The target was a 4'-phosphopantetheinyl transferase from Bacilli, possibly a single domain of the enzyme. Its site was a stretch of β-sheet and adjoining loops and helices, mixing hydrophobic and acidic side chains. The binder was a nanobody, numbered sequentially along its chain. All structures and binding effects described here were computed, not measured.

Target sequence: MVEEAIELLKQQTGIATKAEDWGEESVTLGSYEVDPDTIPVGIELPSFVLATMYLYMANQQEFVVYFLEDSFTHQSIAKGLLVDGKLVWSAV

Starting nanobody: QVQLVESGGGLVRTGGSLRLSCAASGSISSLLLMKWYRQAPGLQREWIATILGSNFYSYASSVEGRFTGSRENEETVYLYLNNLEPEDTAVYYCEVSLILRPKHYWGQGTQVTVSS

The two are predicted to dock like this:
């Protein structure tokens, strides 16, 4: 999981990081709590999602790589990269 | 609704220390990400520290080694300011973010003044 965040950040920004550079947290969110501007356009969310988020801070910038899954089934829904809270890359 | 109260600011001499606190109150379902910022007169607000969960801390290079954050519990974090210099004079703010949510909450700030 953190290895995927490392690779994604490197691919999208060229920044190389190590596992210890990242904070990790998970949270269950109701679909209404997810900012639609942070996920792929047109995604229909189940009532509850599990968000696993990796945080890296450098040079006054915040990088978040997240993975969303259905909270009940754990089926993958989406993943994305936020830079300073703005979605810069995402995939289903 | 979340309210944040910063405290612990004051006037200290160069080389002095302070402990700032940020206490959250109100209806909070989950507080994961707390950050410290500061703003000196005439300058842009500067990120200085991030506390994620119980055990992840990150610092801006300008304060690393001098400032230390800690989490007391889900509602309260501290920022220990050591070896203060006049350039650290600013209003210090905490921010709470509910990751992937549109809401960000800010306090009113606490003034830190470092005399030469």
């Amino acid at each position: 999981m953190v290895e995927e965040a490392i690779e994604l950040l490197k691919q999208q920004t060229g920044i190389a990081t190590k596992a210890e550079d990242w904070g990790e947290e998970s949270v269950t969110l109701g679909s209404y709590e997810v900012d639609p501007d942070t996920i792929p356009v047109g995604i229909e969310l189940p009532s509850f999602v599990l968000a696993t988020m990796y945080l890296y801070m450098a040079n006054q910038q915040e990088f978040v790589v997240y993975f969303l899954e259905d909270s009940f089934t754990h089926q993958s829904i989406a993943k994305g990269l936020l830079v300073d809270g703005k979605l810069v890359w995402s995939a289903v | 609704q979340v309210q944040l109260v910063e405290s612990g600011g004051g006037l200290v001499r160069t080389g002095g220390s302070l402990r700032l606190s940020c206490a959250a109150s109100g209806s909070i379902s989950s507080l994961l990400l707390m950050k410290w910022y500061r703003q000196a007169p005439g300058l842009q607000r500067e990120w200085i520290a991030t506390i994620l969960g119980s055990n992840f801390y990150s610092y801006a290079s300008s304060v690393e080694g001098r400032f230390t954050g800690s989490r007391e519990n889900e509602e309260t974090v501290y920022l220990y300011l050591n070896n203060l210099e006049p350039e650290d004079t600013a209003v210090y703010y905490c921010e709470v973010s509910l990751i992937l949510r549109p809401k960000h909450y800010w306090g009113q700030g606490t003034q830190v003044t470092v005399s030469s």

In the first trial, variant p.Leu52Pro behaved as a compromised binder in the prediction. Leu52, in CDR2, had lain against target Gly23, Glu25 and Leu55, whereas proline made no lasting contact. Its short ring probably could not reach the sheet. The starting design remained the incumbent.

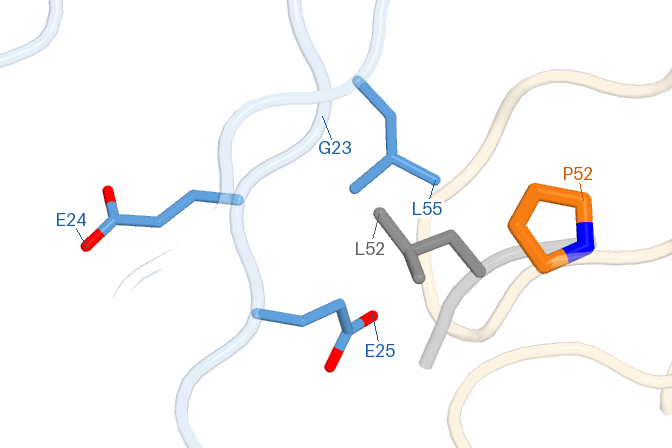
Close-up of p.Leu52Pro with target Gly23, Glu25 and Leu55; in all close-ups the old side chain is gray, the new one orange and target residues blue. These views use one predicted model apiece and draw its polar contacts as dashes; the text counts only contacts that most of the models share.

As a variant of the incumbent, p.Arg101Met was predicted to bind about equally well. This CDR3 position lost its salt bridge to target Glu33 but still rested against that residue, suggesting that a long side chain could do without the charge. Arginine was retained.

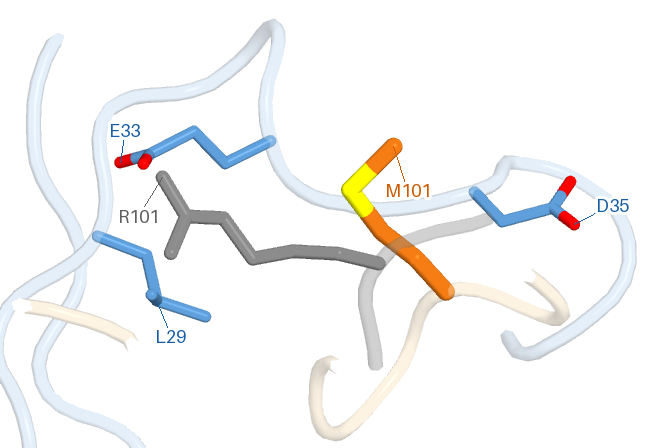
p.Arg101Met with target Leu29, Glu33 and Asp35.

The binder was next altered by p.Asn55Lys and p.Leu100Met, and its modelled grip tightened. In a shifted pose, CDR2 Lys55 lay against target Trp22 and hydrogen-bonded to the backbone of Glu20 and Trp22, where asparagine had made no stable contact. CDR3 Met100 kept the backbone hydrogen bond to target Asp35 and the contacts with Met53 and Tyr66, exchanging Leu29 for Leu68. Either substitution could have helped, and both entered the incumbent.

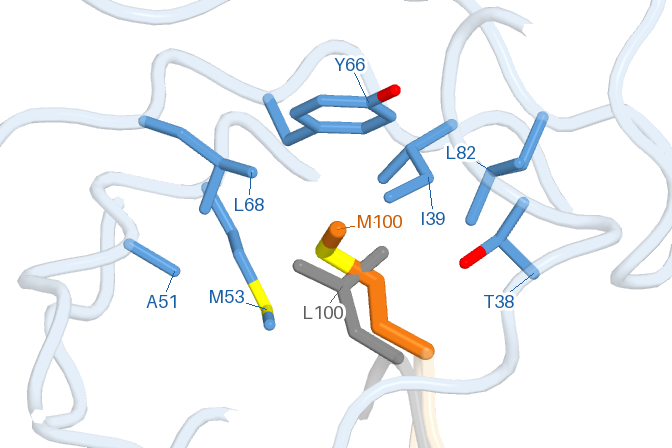
p.Leu100Met with target Met53, Tyr66 and Leu68.

The predicted interface with p.Met100Leu and p.Arg101Ser was likely worse than the incumbent's. The pose moved again, with Leu100 touching target Val34 in place of Met53. Ser101 only grazed target Glu33 and Asp35, whereas arginine had leaned on Leu29 and Glu33. Serine was plausibly too short, though the reversion may have contributed. Neither was kept.

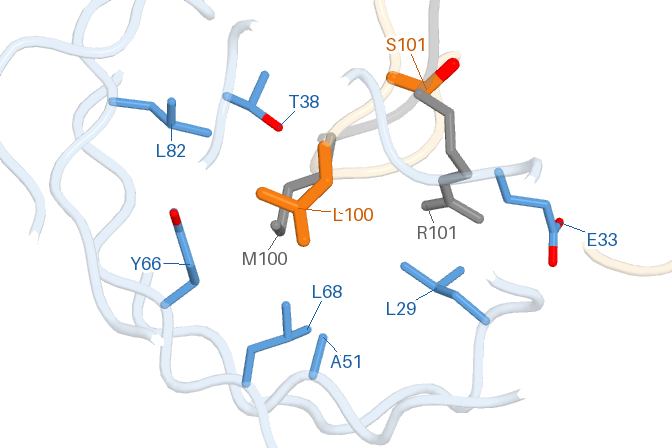
p.Met100Leu and p.Arg101Ser with target Leu29, Glu33, Tyr66 and Leu68.

With p.Ser58Asp, p.Ile99Ala and p.Pro102Ser in place, predicted binding fell sharply. In CDR3, Ala99 still met target Val64 but no longer reached Met53. CDR2 position 58 stayed marginal to target Met57 and Gln60, and CDR3 position 102 stayed against Asp35. Lost hydrophobic bulk and added charge near an acidic surface were both possible causes. The set was dropped.

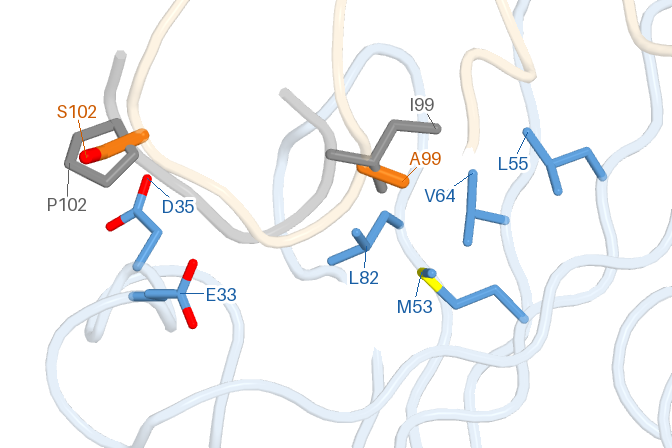
p.Ile99Ala and p.Pro102Ser with target Asp35, Met53 and Val64.

The variant combining p.Ile28Gly, p.Leu52Phe and p.Ser97Arg behaved as an improved binder in the calculation. Leu52 had by then been touching target Leu55, Met57 and Glu62; in the new pose, Phe52 spread across Gly23, Glu24, Glu25, Met53 and Leu55. A glycine in a strand leaves room that suits a flat ring. CDR3 Arg97 formed a salt bridge with target Glu62, which serine had not engaged, while CDR1 Gly28 merely brushed target Glu33. Although Lys55 lost its hydrogen bonds, the combination became the incumbent.

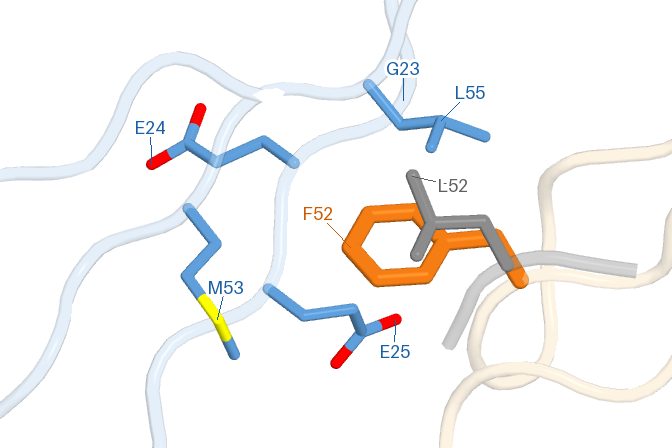
p.Leu52Phe with target Gly23, Glu24, Glu25, Met53 and Leu55, the old binder laid onto the new pose.

Relative to that incumbent, a variant with p.Phe52Tyr and p.Arg97Gln was predicted to be a much weaker binder. Tyr52 left the target's Gly23–Glu25 stretch and Met53, touching Leu55 and Met57, perhaps because its hydroxyl fitted poorly. Gln97 lost hold of target Glu62. The two losses could not be separated, and both substitutions were discarded.

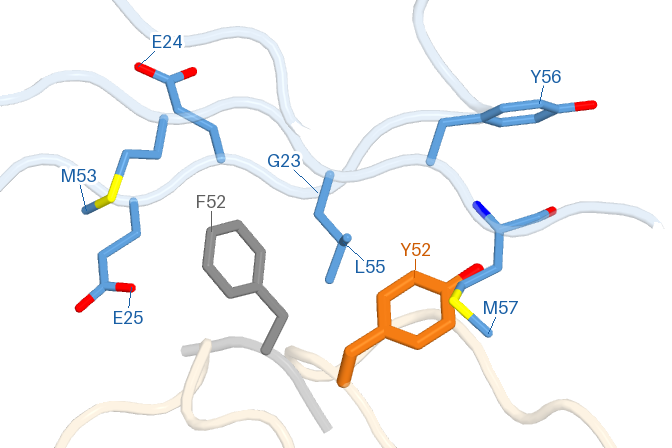
p.Phe52Tyr with target Gly23, Glu25, Met53, Leu55 and Met57.

Introducing p.Gly28Ser, p.Gly53Arg and p.Arg97Ile loosened the computed grip considerably. CDR2 Arg53 formed a salt bridge with target Glu25, which glycine had scarcely touched, but neighbouring Phe52 lost target Met53. Ser28 made no lasting contact, and Ile97 could offer target Glu62 no polar partner. The new ion pair apparently did not compensate, and the incumbent stood.

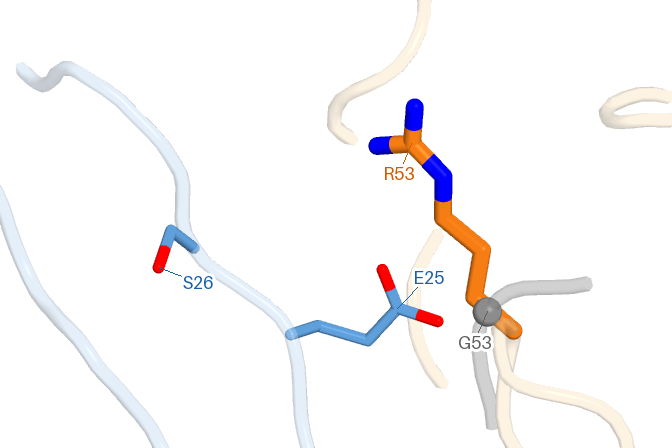
p.Gly53Arg with target Glu25 and Ser26.

The modelled interface for p.Pro102Ala was likely better than the incumbent's. Alanine sat against target Asp35 just as proline had, so the local contacts did not explain the gain. Elsewhere, binder Ser29 gained a hydrogen bond to target Glu33 and Arg97 settled against Glu62, possibly because CDR3 was less constrained. Ala102 was carried forward.

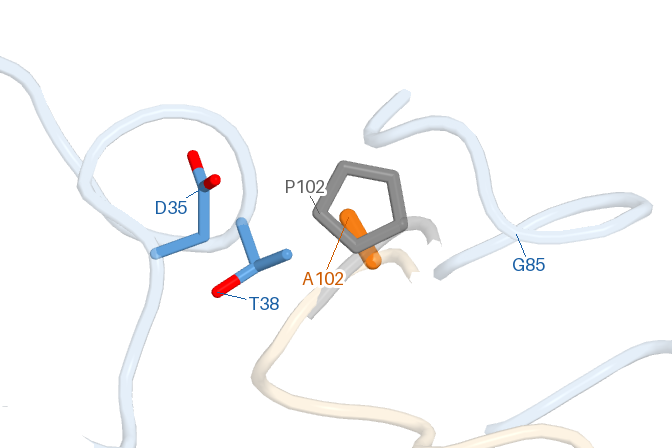
p.Pro102Ala with target Asp35, Thr38 and Gly85.

With p.Ser58Glu, p.Ile99Val and p.Arg101Gln together, predicted binding fell. Each position kept its target partners: Met57 for 58, Met53 and Val64 for 99, and Glu33 for 101. Binder Met100 lost target Val34, but the contacts otherwise explained little. Making the binder more negative may have been costly against this acidic site. None was adopted.

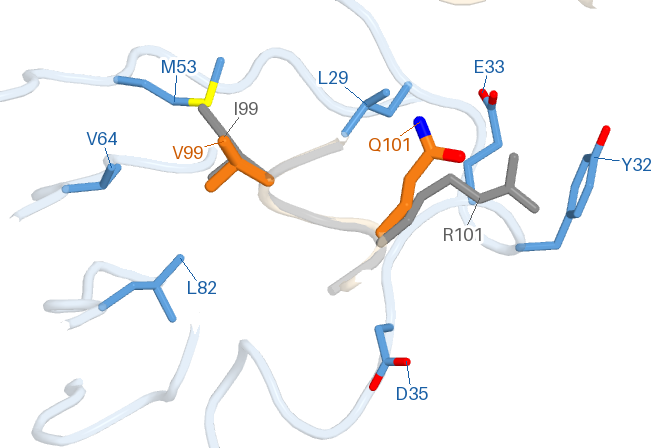
p.Ile99Val and p.Arg101Gln with target Glu33, Met53 and Val64.

A variant carrying p.Ser30Asp and p.Arg97His behaved as a better binder in the model. CDR1 Asp30 touched target Val27, as serine had. His97 replaced arginine's salt bridge to target Glu62 with a hydrogen bond and gave up a bond to the Asp84 backbone, while binder Leu33 came to rest on Glu62. The contacts offered no clear reason for the gain, but suggested that a hydrogen bond could suffice at 97. Both joined the incumbent.

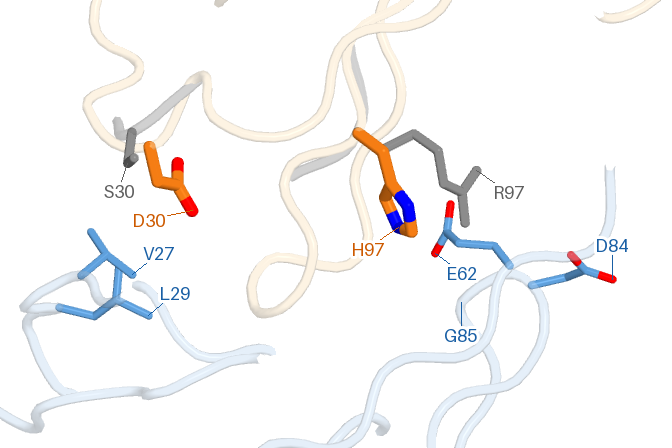
p.Arg97His and p.Ser30Asp with target Val27, Glu62 and Asp84.

Compared with this incumbent, the combination of p.Ile99Val, p.Met100Ile and p.Arg101His was expected to bind far more weakly. Val99 kept target Met53 and Val64. Ile100 held the backbone bond to target Asp35 but lost Leu68, and His101 touched Glu33 without arginine's salt bridge. Shorter, stiffer side chains probably filled this region less well, and the set was rejected.

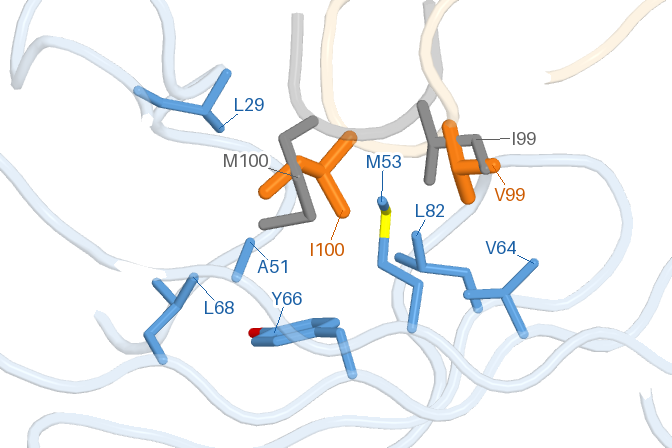
p.Met100Ile and p.Ile99Val with target Leu29, Met53, Val64, Tyr66 and Leu68.

The binder was then altered by p.Thr50Ser, p.Gly53Asp and p.Arg101Asn, and its predicted grip loosened. CDR2 Ser50 stayed on target Met57, and Asn101 traded the salt bridge with target Glu33 for a backbone hydrogen bond. Asp53 brought a like charge up to target Glu25, and Phe52 again lost target Met53. Repulsion or crowding at 53 may have contributed. The incumbent was unchanged.

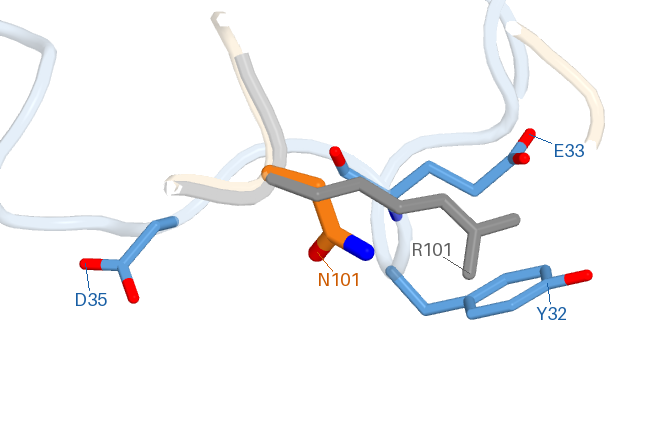
p.Arg101Asn with target Tyr32, Glu33 and Asp35.

The computed interface with p.Phe52Trp and p.Gly53Ala was likely much worse than the incumbent's. Despite its size, Trp52 lost target Glu24 and Met53, keeping Gly23, Glu25 and Leu55. Ala53 gained a backbone hydrogen bond to target Glu25, but binder Thr50 came off Met57. Extra bulk at either position may have unseated CDR2, and neither was kept.

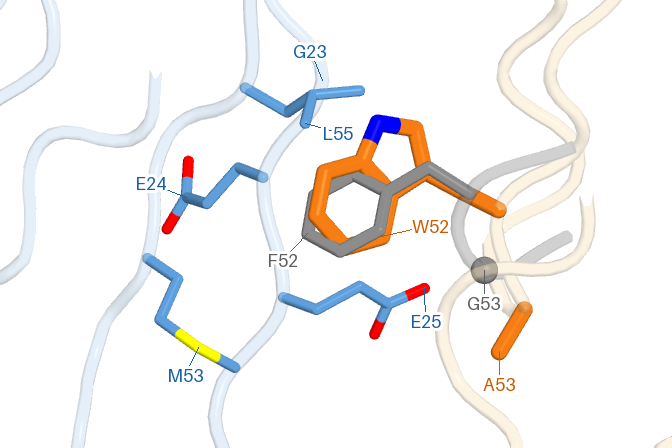
p.Phe52Trp and p.Gly53Ala with target Gly23, Glu24, Glu25, Met53 and Leu55.

With p.Leu33Tyr, p.Thr50Asp and p.Ser54Arg in place, modelled binding fell steeply. CDR1 Tyr33 added a hydrogen bond to its contact with target Glu62, and CDR2 Arg54 paired with Glu25, which serine had only skimmed. However, Asp50 left target Met57 and sat near the like-charged Glu62. The pose shifted, and binder Lys35 lost its salt bridge to Glu62. The acid at 50 was the likeliest cause, though it was not tested alone. All were dropped.

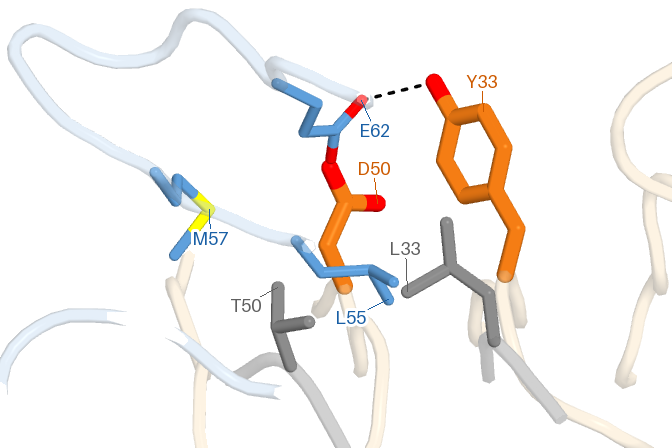
p.Leu33Tyr and p.Thr50Asp with target Leu55, Met57 and Glu62.

Variant p.Thr50Met behaved as a binder roughly equivalent to the incumbent in the prediction. Methionine kept target Met57 and also reached Leu55, but binder Phe56 lost Leu55, so the contact seemed mainly to have changed hands. Threonine stayed.

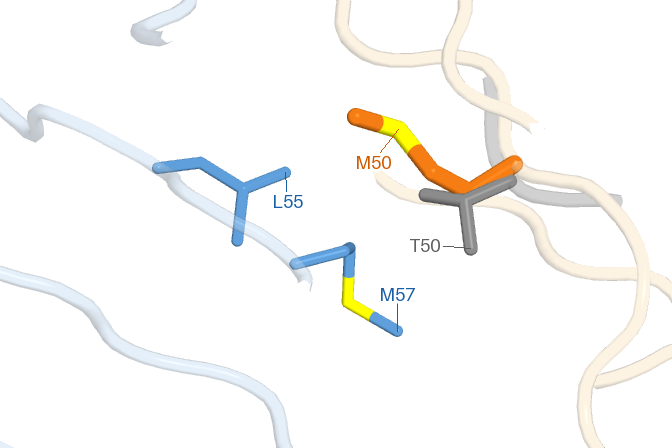
p.Thr50Met with target Leu55 and Met57.

As a variant of the incumbent, p.Gly53Arg with p.Phe56Val was predicted to be a far weaker binder. Arg53 formed a salt bridge with target Glu25 and a hydrogen bond to the Ser26 backbone. CDR2 Phe56 had covered target Trp22, Gly23, Leu55 and Met57, and valine held none of them. Losing the ring probably mattered, although every variant that replaced binder Gly53 had fared worse. The pair was rejected.

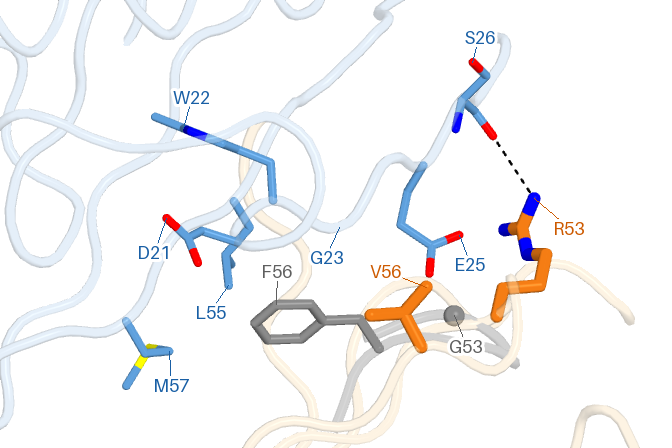
p.Phe56Val and p.Gly53Arg with target Trp22, Gly23, Glu25, Ser26, Leu55 and Met57.

The best design was therefore the incumbent from the eleventh trial, carrying p.Ile28Gly, p.Ser30Asp, p.Leu52Phe, p.Asn55Lys, p.Ser97His, p.Leu100Met and p.Pro102Ala. It was predicted to bind far better than the starting nanobody, with a confidently modelled interface.

Final nanobody: QVQLVESGGGLVRTGGSLRLSCAASGSGSDLLLMKWYRQAPGLQREWIATIFGSKFYSYASSVEGRFTGSRENEETVYLYLNNLEPEDTAVYYCEVHLIMRAKHYWGQGTQVTVSS

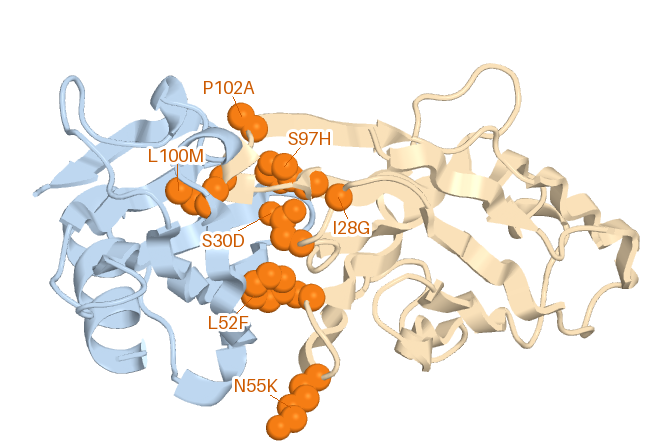
The whole final complex, with the target pale blue, the binder pale orange and side chains that differ from the start as orange spheres.

Overall, the predictions favored hydrophobic cover of the target's sheet, with polar partners for its acids. In the binder, that meant phenylalanines at 52 and 56 over target Gly23 and Leu55, and framework Trp47 and an uncharged residue at 50 against Met57. CDR3 did best with isoleucine at 99 on target Met53 and Val64, and a flexible methionine at 100 reaching Leu29, Tyr66 and Leu68 while its backbone bonded to Asp35. A long side chain at 101 suited target Glu33, and alanine was preferred to proline at 102. Target Glu62 was best met by binder Lys35 and a hydrogen-bond donor at 97.

The predictions disfavored proline at binder position 52 and, with less certainty because they came in combinations, larger rings at 52, any side chain at 53, smaller residues at 56 or 99, and acids at 50 or 58. New salt bridges to target Glu25 never rescued a variant that had lost packing elsewhere.